Fitting a minibinder to a PemK/MazF toxin

A phenylalanine ends the chain of this type II toxin-antitoxin PemK/MazF family toxin from Acidithiobacillus, placing an aromatic ring just beyond a leucine-rich helix. That ring, the helix and the neighboring strands and loops form the site for a 63-residue helical minibinder. Every structure and binding effect here comes from computation, with nothing measured.

Target sequence: MDTQISAGDIVKVPFPTDDGRTLPHYGVVVLVESTFGGEVVTVTYGSSKKVSISGHLAHEMVLWEKEDLEAAGLSQPTRFDFKVTARFRPEECAQIGGLRLDDPVTMGKLRRALGAVHGF

Starting binder: MTNLERLRALFEEAKRSGKNAIYVALFYAEQVLAKLRRRGGPEEDIREVERIIEELRELKRRR

A model of the two together, with the target as the first chain:
Amino acid sequence: MDTQISAGDIVKVPFPTDDGRTLPHYGVVVLVESTFGGEVVTVTYGSSKKVSISGHLAHEMVLWEKEDLEAAGLSQPTRFDFKVTARFRPEECAQIGGLRLDDPVTMGKLRRALGAVHGF
Amino acid sequence: MTNLERLRALFEEAKRSGKNAIYVALFYAEQVLAKLRRRGGPEEDIREVERIIEELRELKRRR
């Protein structure tokens, strides 16, 4: 029960590729929906490749500072693309950490990315 | 899925978990409320979102 996946968590998920296979990627949980068939978790695509603190897109969030990476369970700077998502069952998500959303800088990054995706 | 529907799901999640979901739900609630007020309704949706904000603020205070 108690390792409940929730929005703001960092998870490792089997992210789908175009060829029908999956590759493990880190992602931010953006929504958990309860259905009669169980929970469905929406997760962003994350990558440690091509990470730029100043050059990332409006719908991307970059974690770079040691404190943010430690909270997230990450060992390297990582970008999350909030326009690229997939849906998973909770048992497919390995929770490794979370965002520091009580930190205004981190919350600001999330607000920017979600605003870009949803037109806020 | 509408942003109001997302807010409802996030609110249930925030009540259940009491973690980061509170912050995410509050952000959506503020945006949804601002849009509803600009449009002038529906009034029942405005009241729902105002109630959600009150409850989320209480949850955040208890952390």
């Amino acid at each position: 029960m108690d390792t409940q996946i929730s929005a703001g968590d960092i998870v490792k998920v089997p992210f789908p590729t175009d060829d029908g296979r999956t590759l493990p990627h880190y992602g931010v949980v953006v929504l958990v929906e309860s259905t009669f068939g169980g929970e469905v978790v929406t997760v962003t695509y994350g990558s440690s490749k091509k990470v730029s603190i100043s050059g990332h897109l409006a719908h991307e969030m970059v974690l770079w500072e040691k404190e943010d990476l430690e909270a997230a369970g990450l060992s390297q700077p990582t970008r999350f693309d909030f326009k690229v998502t997939a849906r998973f069952r909770p048992e497919e998500c390995a929770q490794i950490g979370g965002l520091r959303l009580d930190d205004p800088v981190t919350m600001g990054k999330l607000r920017r990315a979600l605003g870009a995706v949803h037109g806020f | 899925m509408t942003n109001l529907e997302r807010l409802r799901a996030l609110f249930e999640e925030a009540k259940r978990s009491g973690k980061n979901a509170i912050y995410v739900a509050l952000f959506y609630a503020e945006q949804v409320l601002a849009k509803l007020r600009r449009r002038g309704g529906p009034e029942e949706d405005i009241r729902e979102v105002e109630r959600i904000i009150e409850e989320l603020r209480e949850l955040k205070r208890r952390r």

Each trial makes several swaps in the template, the best design so far, and is compared with it. Swapped residues are always the binder's, and the partners they contact are the target's.

What happens with valine in place of Asn20 and lysine in place of Gln31, both in the second helix? Result: computed binding goes down sharply, and no reliable pose emerges. Asn20 hydrogen-bonds to the backbone of the target's Gly8 and Leu99, which valine's side chain cannot do. Lysine also puts a charge where Gln31 meets Phe120.

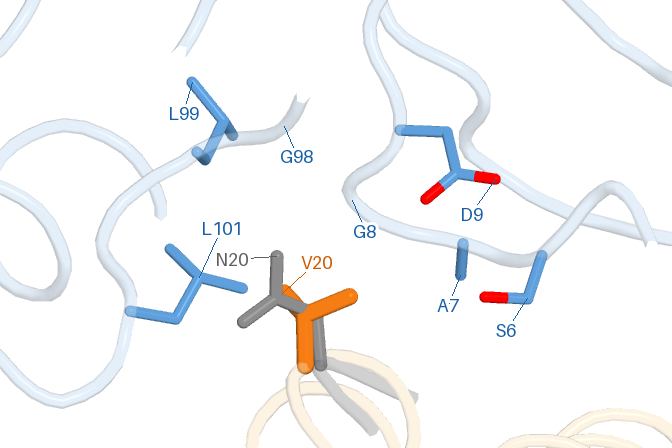
Valine in place of Asn20, overlaid on the template's pose near Gly8 and Leu99, with the old side chain gray, the new one orange and target residues blue. Only one of the repeated predictions is pictured each time, with dashes for its possible hydrogen bonds; only those that persist from model to model count as bonds in the text.

How about leucine in place of Met1, glutamine in place of both Asn3 and Glu13, and histidine in place of Asn20? Result: the variant is expected to be a far weaker binder, with no dependable pose. The template's Met1 touches Leu31 and Glu33, and Asn3 touches Phe120. Glu13, in the first helix, hydrogen-bonds to the backbone of Ala7 and Val32, so both it and Asn20 are possible sources of the loss.

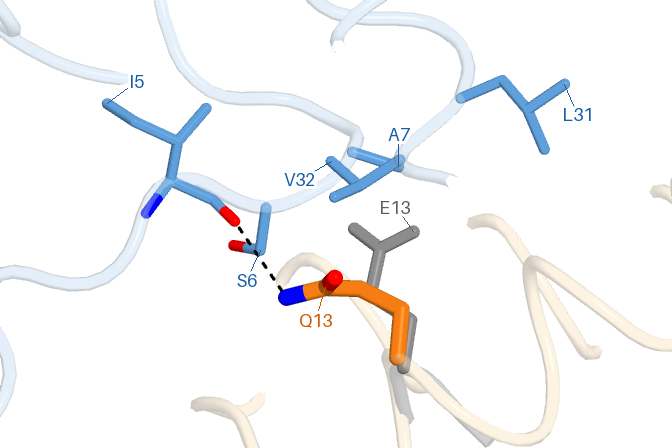
Glutamine in place of Glu13, near the target's Ser6, Ala7 and Val32.

What about isoleucine in place of Arg6, aspartate in place of Ser17, serine in place of Ala21 and alanine in place of Val24? Result: it is predicted to bind much more weakly, and its placement is uncertain. Shortening Arg6 and Val24 may sacrifice their packing, on Leu31 and His118 and on Ala7 respectively. The other two only graze the target.

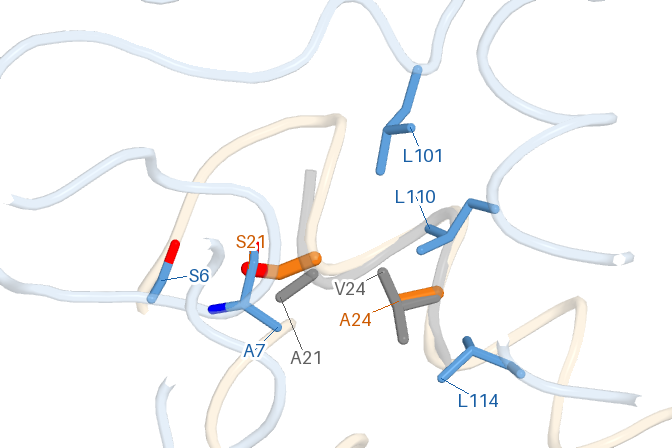
Alanine in place of Val24 and serine in place of Ala21, overlaid on the template's pose near Ala7 and Leu110.

What comes of leucine in place of Glu13 and histidine in place of Glu30? Result: computed binding goes down a long way. Leucine keeps the packing on Ser6, Ala7 and Val32 but loses the backbone hydrogen bonds, while histidine gives up a salt bridge to Arg111. Packing alone seems a poor substitute for these polar links.

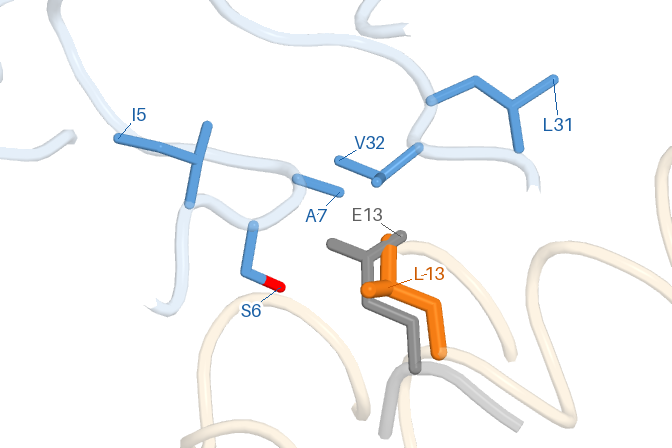
Leucine in place of Glu13, beside the target's Ser6, Ala7 and Val32.

And tyrosine in place of Glu13, with isoleucine in place of Asn20? Result: a much weaker binder is expected. The pose changes, taking the tyrosine over to Leu114, His118 and Phe120 and the isoleucine to Ala7, Val30 and Leu110. The original backbone hydrogen bonds are gone, suggesting that they help set the binder's position.

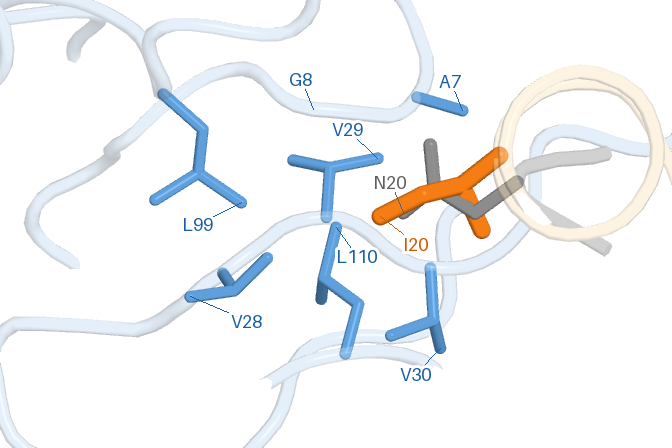
Isoleucine in place of Asn20 near Ala7, Val30 and Leu110, with the old binder overlaid on the new pose.

How does the second helix take phenylalanine in place of Val24 and isoleucine in place of Gln31? Result: the design is predicted to bind far more weakly. Yet the ring reaches beyond Ala7 to Gly8, Leu101, Leu110 and Leu114, and isoleucine adds Arg111 to its Phe120 contact. Contacts elsewhere come and go without clearly explaining the drop.

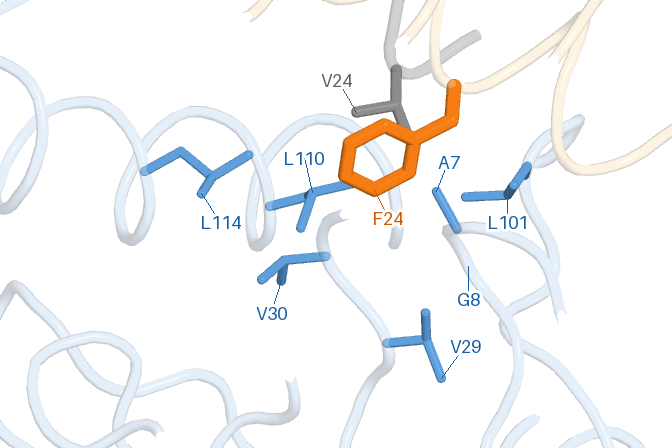
Phenylalanine in place of Val24, among the target's Ala7, Leu101, Leu110 and Leu114.

What follows from leucine in place of Ser17, methionine in place of Asn20 and lysine in place of Tyr23? Result: computed binding goes down steeply, leaving no trustworthy pose. Methionine cannot reproduce asparagine's hydrogen bonds, and lysine replaces a ring that rests on Leu101 and Asp102. Either could contribute.

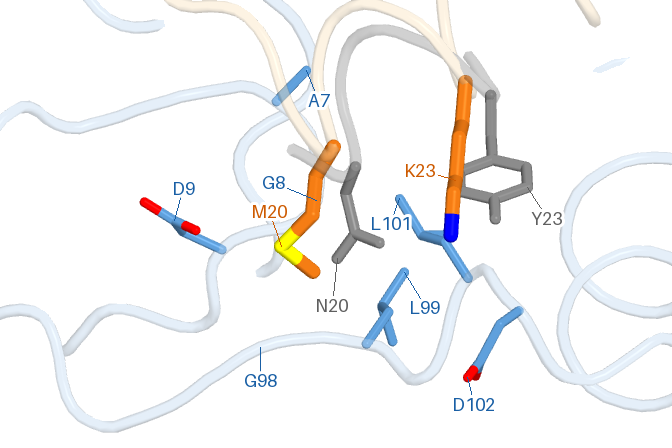
Methionine in place of Asn20 and lysine in place of Tyr23, near Gly8, Leu99, Leu101 and Asp102.

What about isoleucine in place of Val24, tryptophan in place of Phe27 and phenylalanine in place of Tyr28? Result: this design is predicted to bind more tightly and becomes the template. Isoleucine extends from Ala7 to Leu101 and Leu110, and tryptophan lays a broader ring on the same Met107, Arg111, Leu114 and Phe120. Position 28 still packs on His118 and Phe120, but loses Leu114 and its hydrogen bond to His118. A closer hydrophobic fit may outweigh those losses and the binder's Arg16 parting from Gln4 and Glu39.

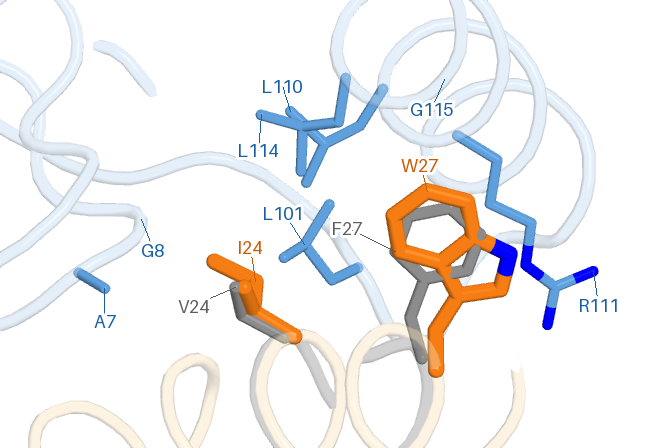
Tryptophan in place of Phe27 and isoleucine in place of Val24, against Ala7, Leu110, Arg111 and Leu114.

What happens with isoleucine in place of Ala9, in the first helix, and lysine in place of Gly18, in the loop after it? Result: computed binding goes up, and both swaps carry forward. Isoleucine packs on Leu31 and Glu33, which alanine only brushes. Where glycine has no lasting contact, lysine forms a salt bridge with Asp9 and hydrogen-bonds to Gln95 and the Gln4 backbone. The binder's Ala21 also gains a backbone-to-backbone hydrogen bond with Ala7. Both swaps plausibly help by reaching little-used surface.

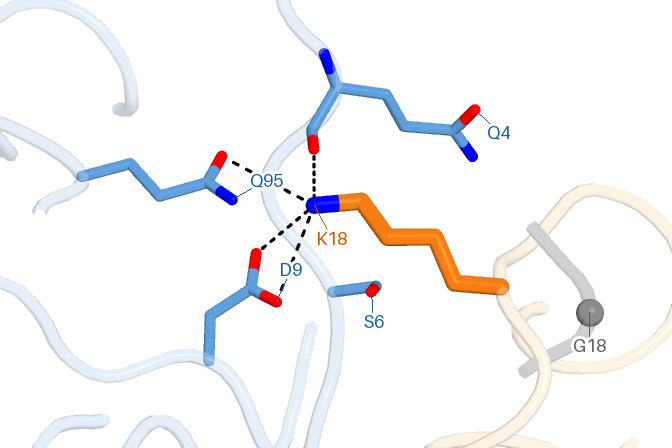
Lysine in place of Gly18, with the target's Gln4, Asp9 and Gln95.

How about phenylalanine in place of Glu13, histidine in place of Arg16, serine in place of Gln31 and isoleucine in place of the binder's Val32? Result: the variant is expected to be a much weaker binder, and no pose is convincing. It removes Glu13's hydrogen-bonding group and the arginine that, in this template, again pairs with Glu39. The other two swaps alter side chains touching Phe120.

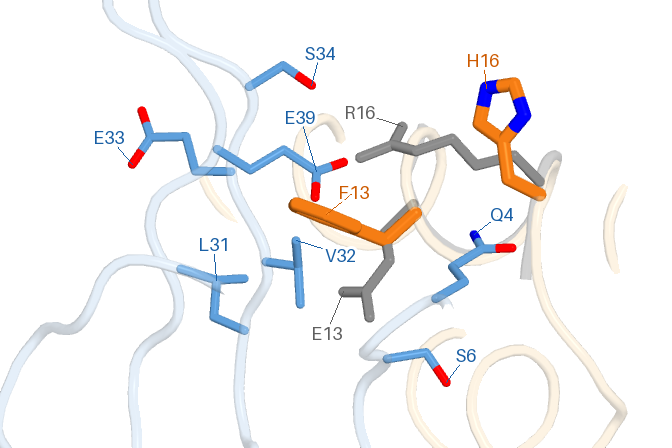
Phenylalanine in place of Glu13 and histidine in place of Arg16, overlaid on the template's pose near Val32, Ser34 and Glu39.

And tryptophan in place of Asn3, phenylalanine in place of Lys18 and glutamine in place of Ala21? Result: computed binding goes down heavily, with the pose unresolved. Asn3 now hydrogen-bonds to the His118 backbone, and a ring cannot take over Lys18's salt bridge. Glutamine may also crowd the close approach to Ala7.

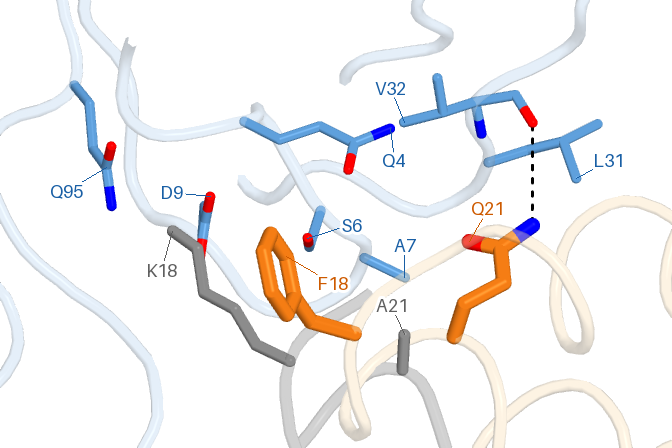
Phenylalanine in place of Lys18 and glutamine in place of Ala21, near Gln4, Ala7, Asp9 and Gln95.

What do tyrosine in place of Ser17 and leucine in place of Asn20 do? Result: the binder is predicted to bind far more weakly and has no reliable placement. Leucine is close to asparagine in size but lacks the amide that grips Gly8 and Leu99. Tyrosine's bulk in the loop near Ser6 could matter too.

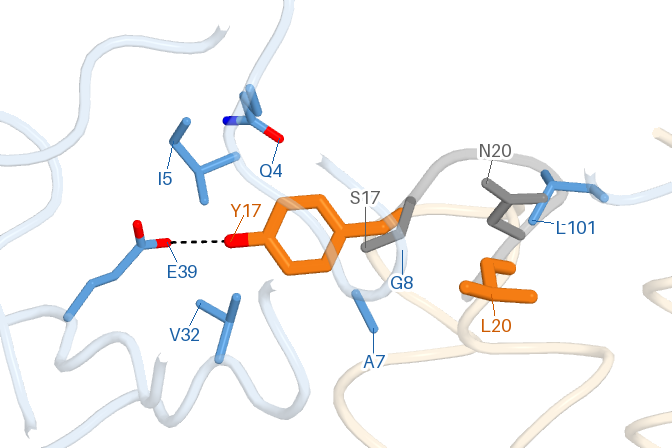
Leucine in place of Asn20 and tyrosine in place of Ser17, near Gln4, Gly8 and Leu101.

What about leucine in place of Glu13, methionine in place of Ser17 and alanine in place of Asn20? Result: a far weaker binder is expected, without a credible pose. All three replacements are nonpolar, and probably leave the target backbone around Ala7 and Gly8 short of hydrogen-bond partners.

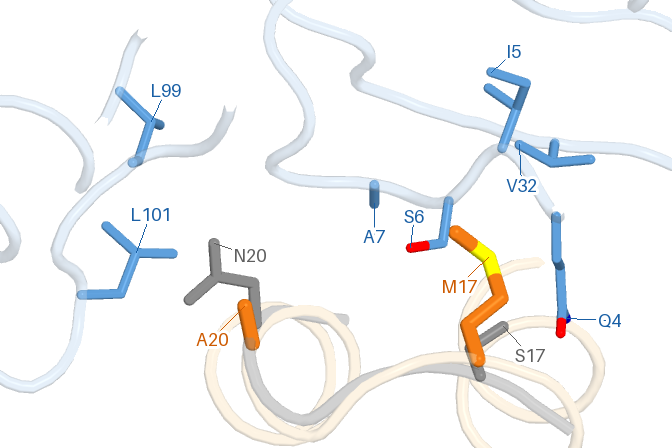
Alanine in place of Asn20 and methionine in place of Ser17, overlaid on the template's pose near Ser6, Ala7 and Leu99.

How does the design fare with phenylalanine in place of Tyr23, leucine in place of Phe28 and asparagine in place of Gln31? Result: computed binding goes down by a wide margin. None of the three keeps a stable contact, and the binder's Lys18 loses its hydrogen bonds to Gln4 and Gln95. The shorter side chains at 28 and 31 may fall short of Phe120.

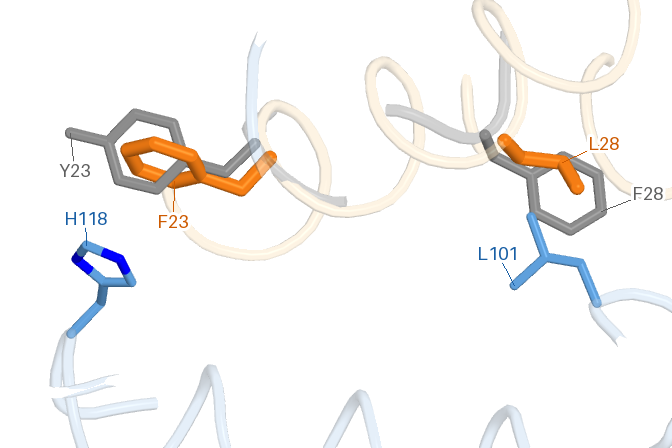
Phenylalanine in place of Tyr23 and leucine in place of Phe28, with Leu101 and His118 and the old binder overlaid on the new pose.

What comes of glutamate in place of both Lys18 and Tyr23, arginine in place of Ala21 and methionine in place of Gln31? Result: it is predicted to bind much more weakly, with no settled pose. The glutamates put negative charge where the template meets Asp9 and Asp102, so repulsion is a likely factor, as is arginine's bulk beside Ala7.

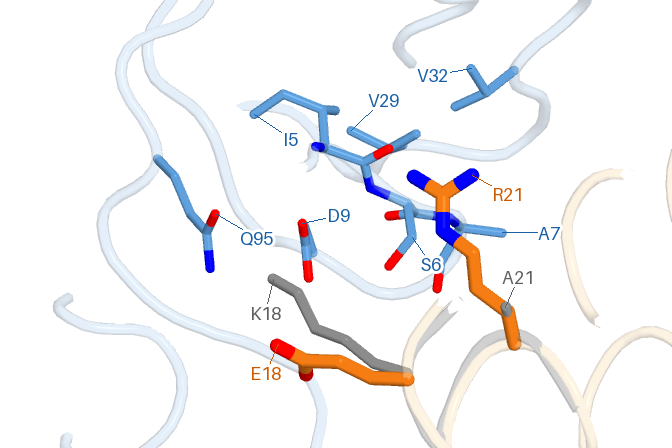
Glutamate in place of Lys18 and arginine in place of Ala21, overlaid on the template's pose near Ala7, Asp9 and Gln95.

And glutamate in place of Asn20, valine in place of Ala21 and lysine in place of Phe28? Result: computed binding goes down drastically, and the pose is in doubt. Charged glutamate cannot donate hydrogen bonds as asparagine does, valine adds bulk by Ala7, and lysine removes the ring facing His118 and Phe120.

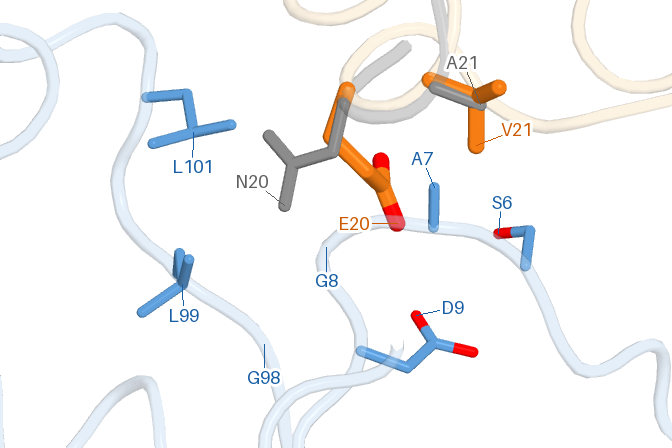
Glutamate in place of Asn20 and valine in place of Ala21, overlaid on the template's pose near Ala7, Gly8 and Leu99.

What happens with aspartate in place of Glu13, glycine in place of Ser17, arginine in place of Lys19 and leucine in place of Tyr23? Result: the design is expected to be a stronger binder, and it becomes the template. Aspartate keeps the hydrogen bond to Ala7's backbone and trades the one to Val32 for one to Ser6. Arginine forms a salt bridge with Asp102 where lysine has no lasting partner, while leucine retains only Leu101 of tyrosine's contacts. Glycine makes no steady contact but may ease the turn, and the binder's Arg16 gains a hydrogen bond to Ile5's backbone. No single swap can take the credit.

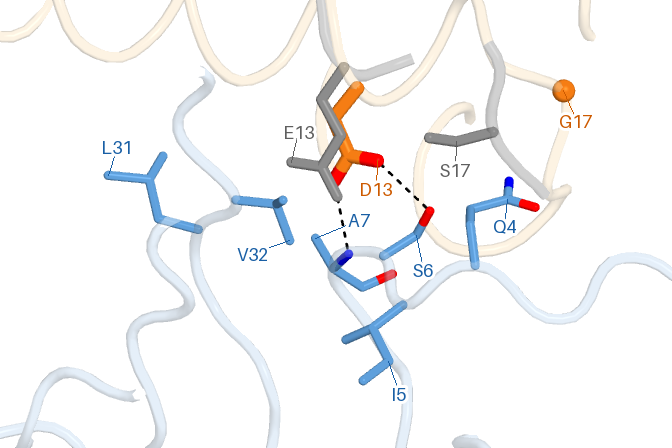
Aspartate in place of Glu13 and glycine in place of Ser17, beside Ile5, Ser6, Ala7 and Val32.

That design is the best overall, predicted to bind far more tightly than the starting one through a confidently modelled interface.

Final binder: MTNLERLRILFEDAKRGKRNAILIALWFAEQVLAKLRRRGGPEEDIREVERIIEELRELKRRR

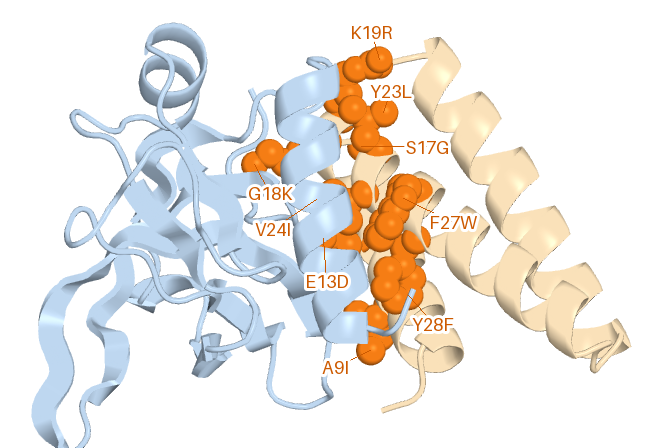
The final complex, with the target pale blue, the binder pale orange and side chains that differ from the start as orange spheres.

The predictions favor a polar grip beside a hydrophobic face, though no swap is tested alone. On the binder, the grip uses an acidic residue at 13 and asparagine at 20 to hydrogen-bond to target backbone, with Arg16, Lys18 and Arg19 meeting the target's Glu39, Asp9 and Asp102. The face uses Ile9 against the target's Leu31, Leu23 and Ile24 against Leu101, and aromatic rings at 27 and 28, plus Gln31, around Phe120.

They also favor keeping binder positions 17 and 21 small. The changes to avoid are replacing Asn20 or Gln31, removing the acid at 13 or the positive charge at 18, dropping the ring at 28, and pushing position 24 to a size as small as alanine or as large as phenylalanine.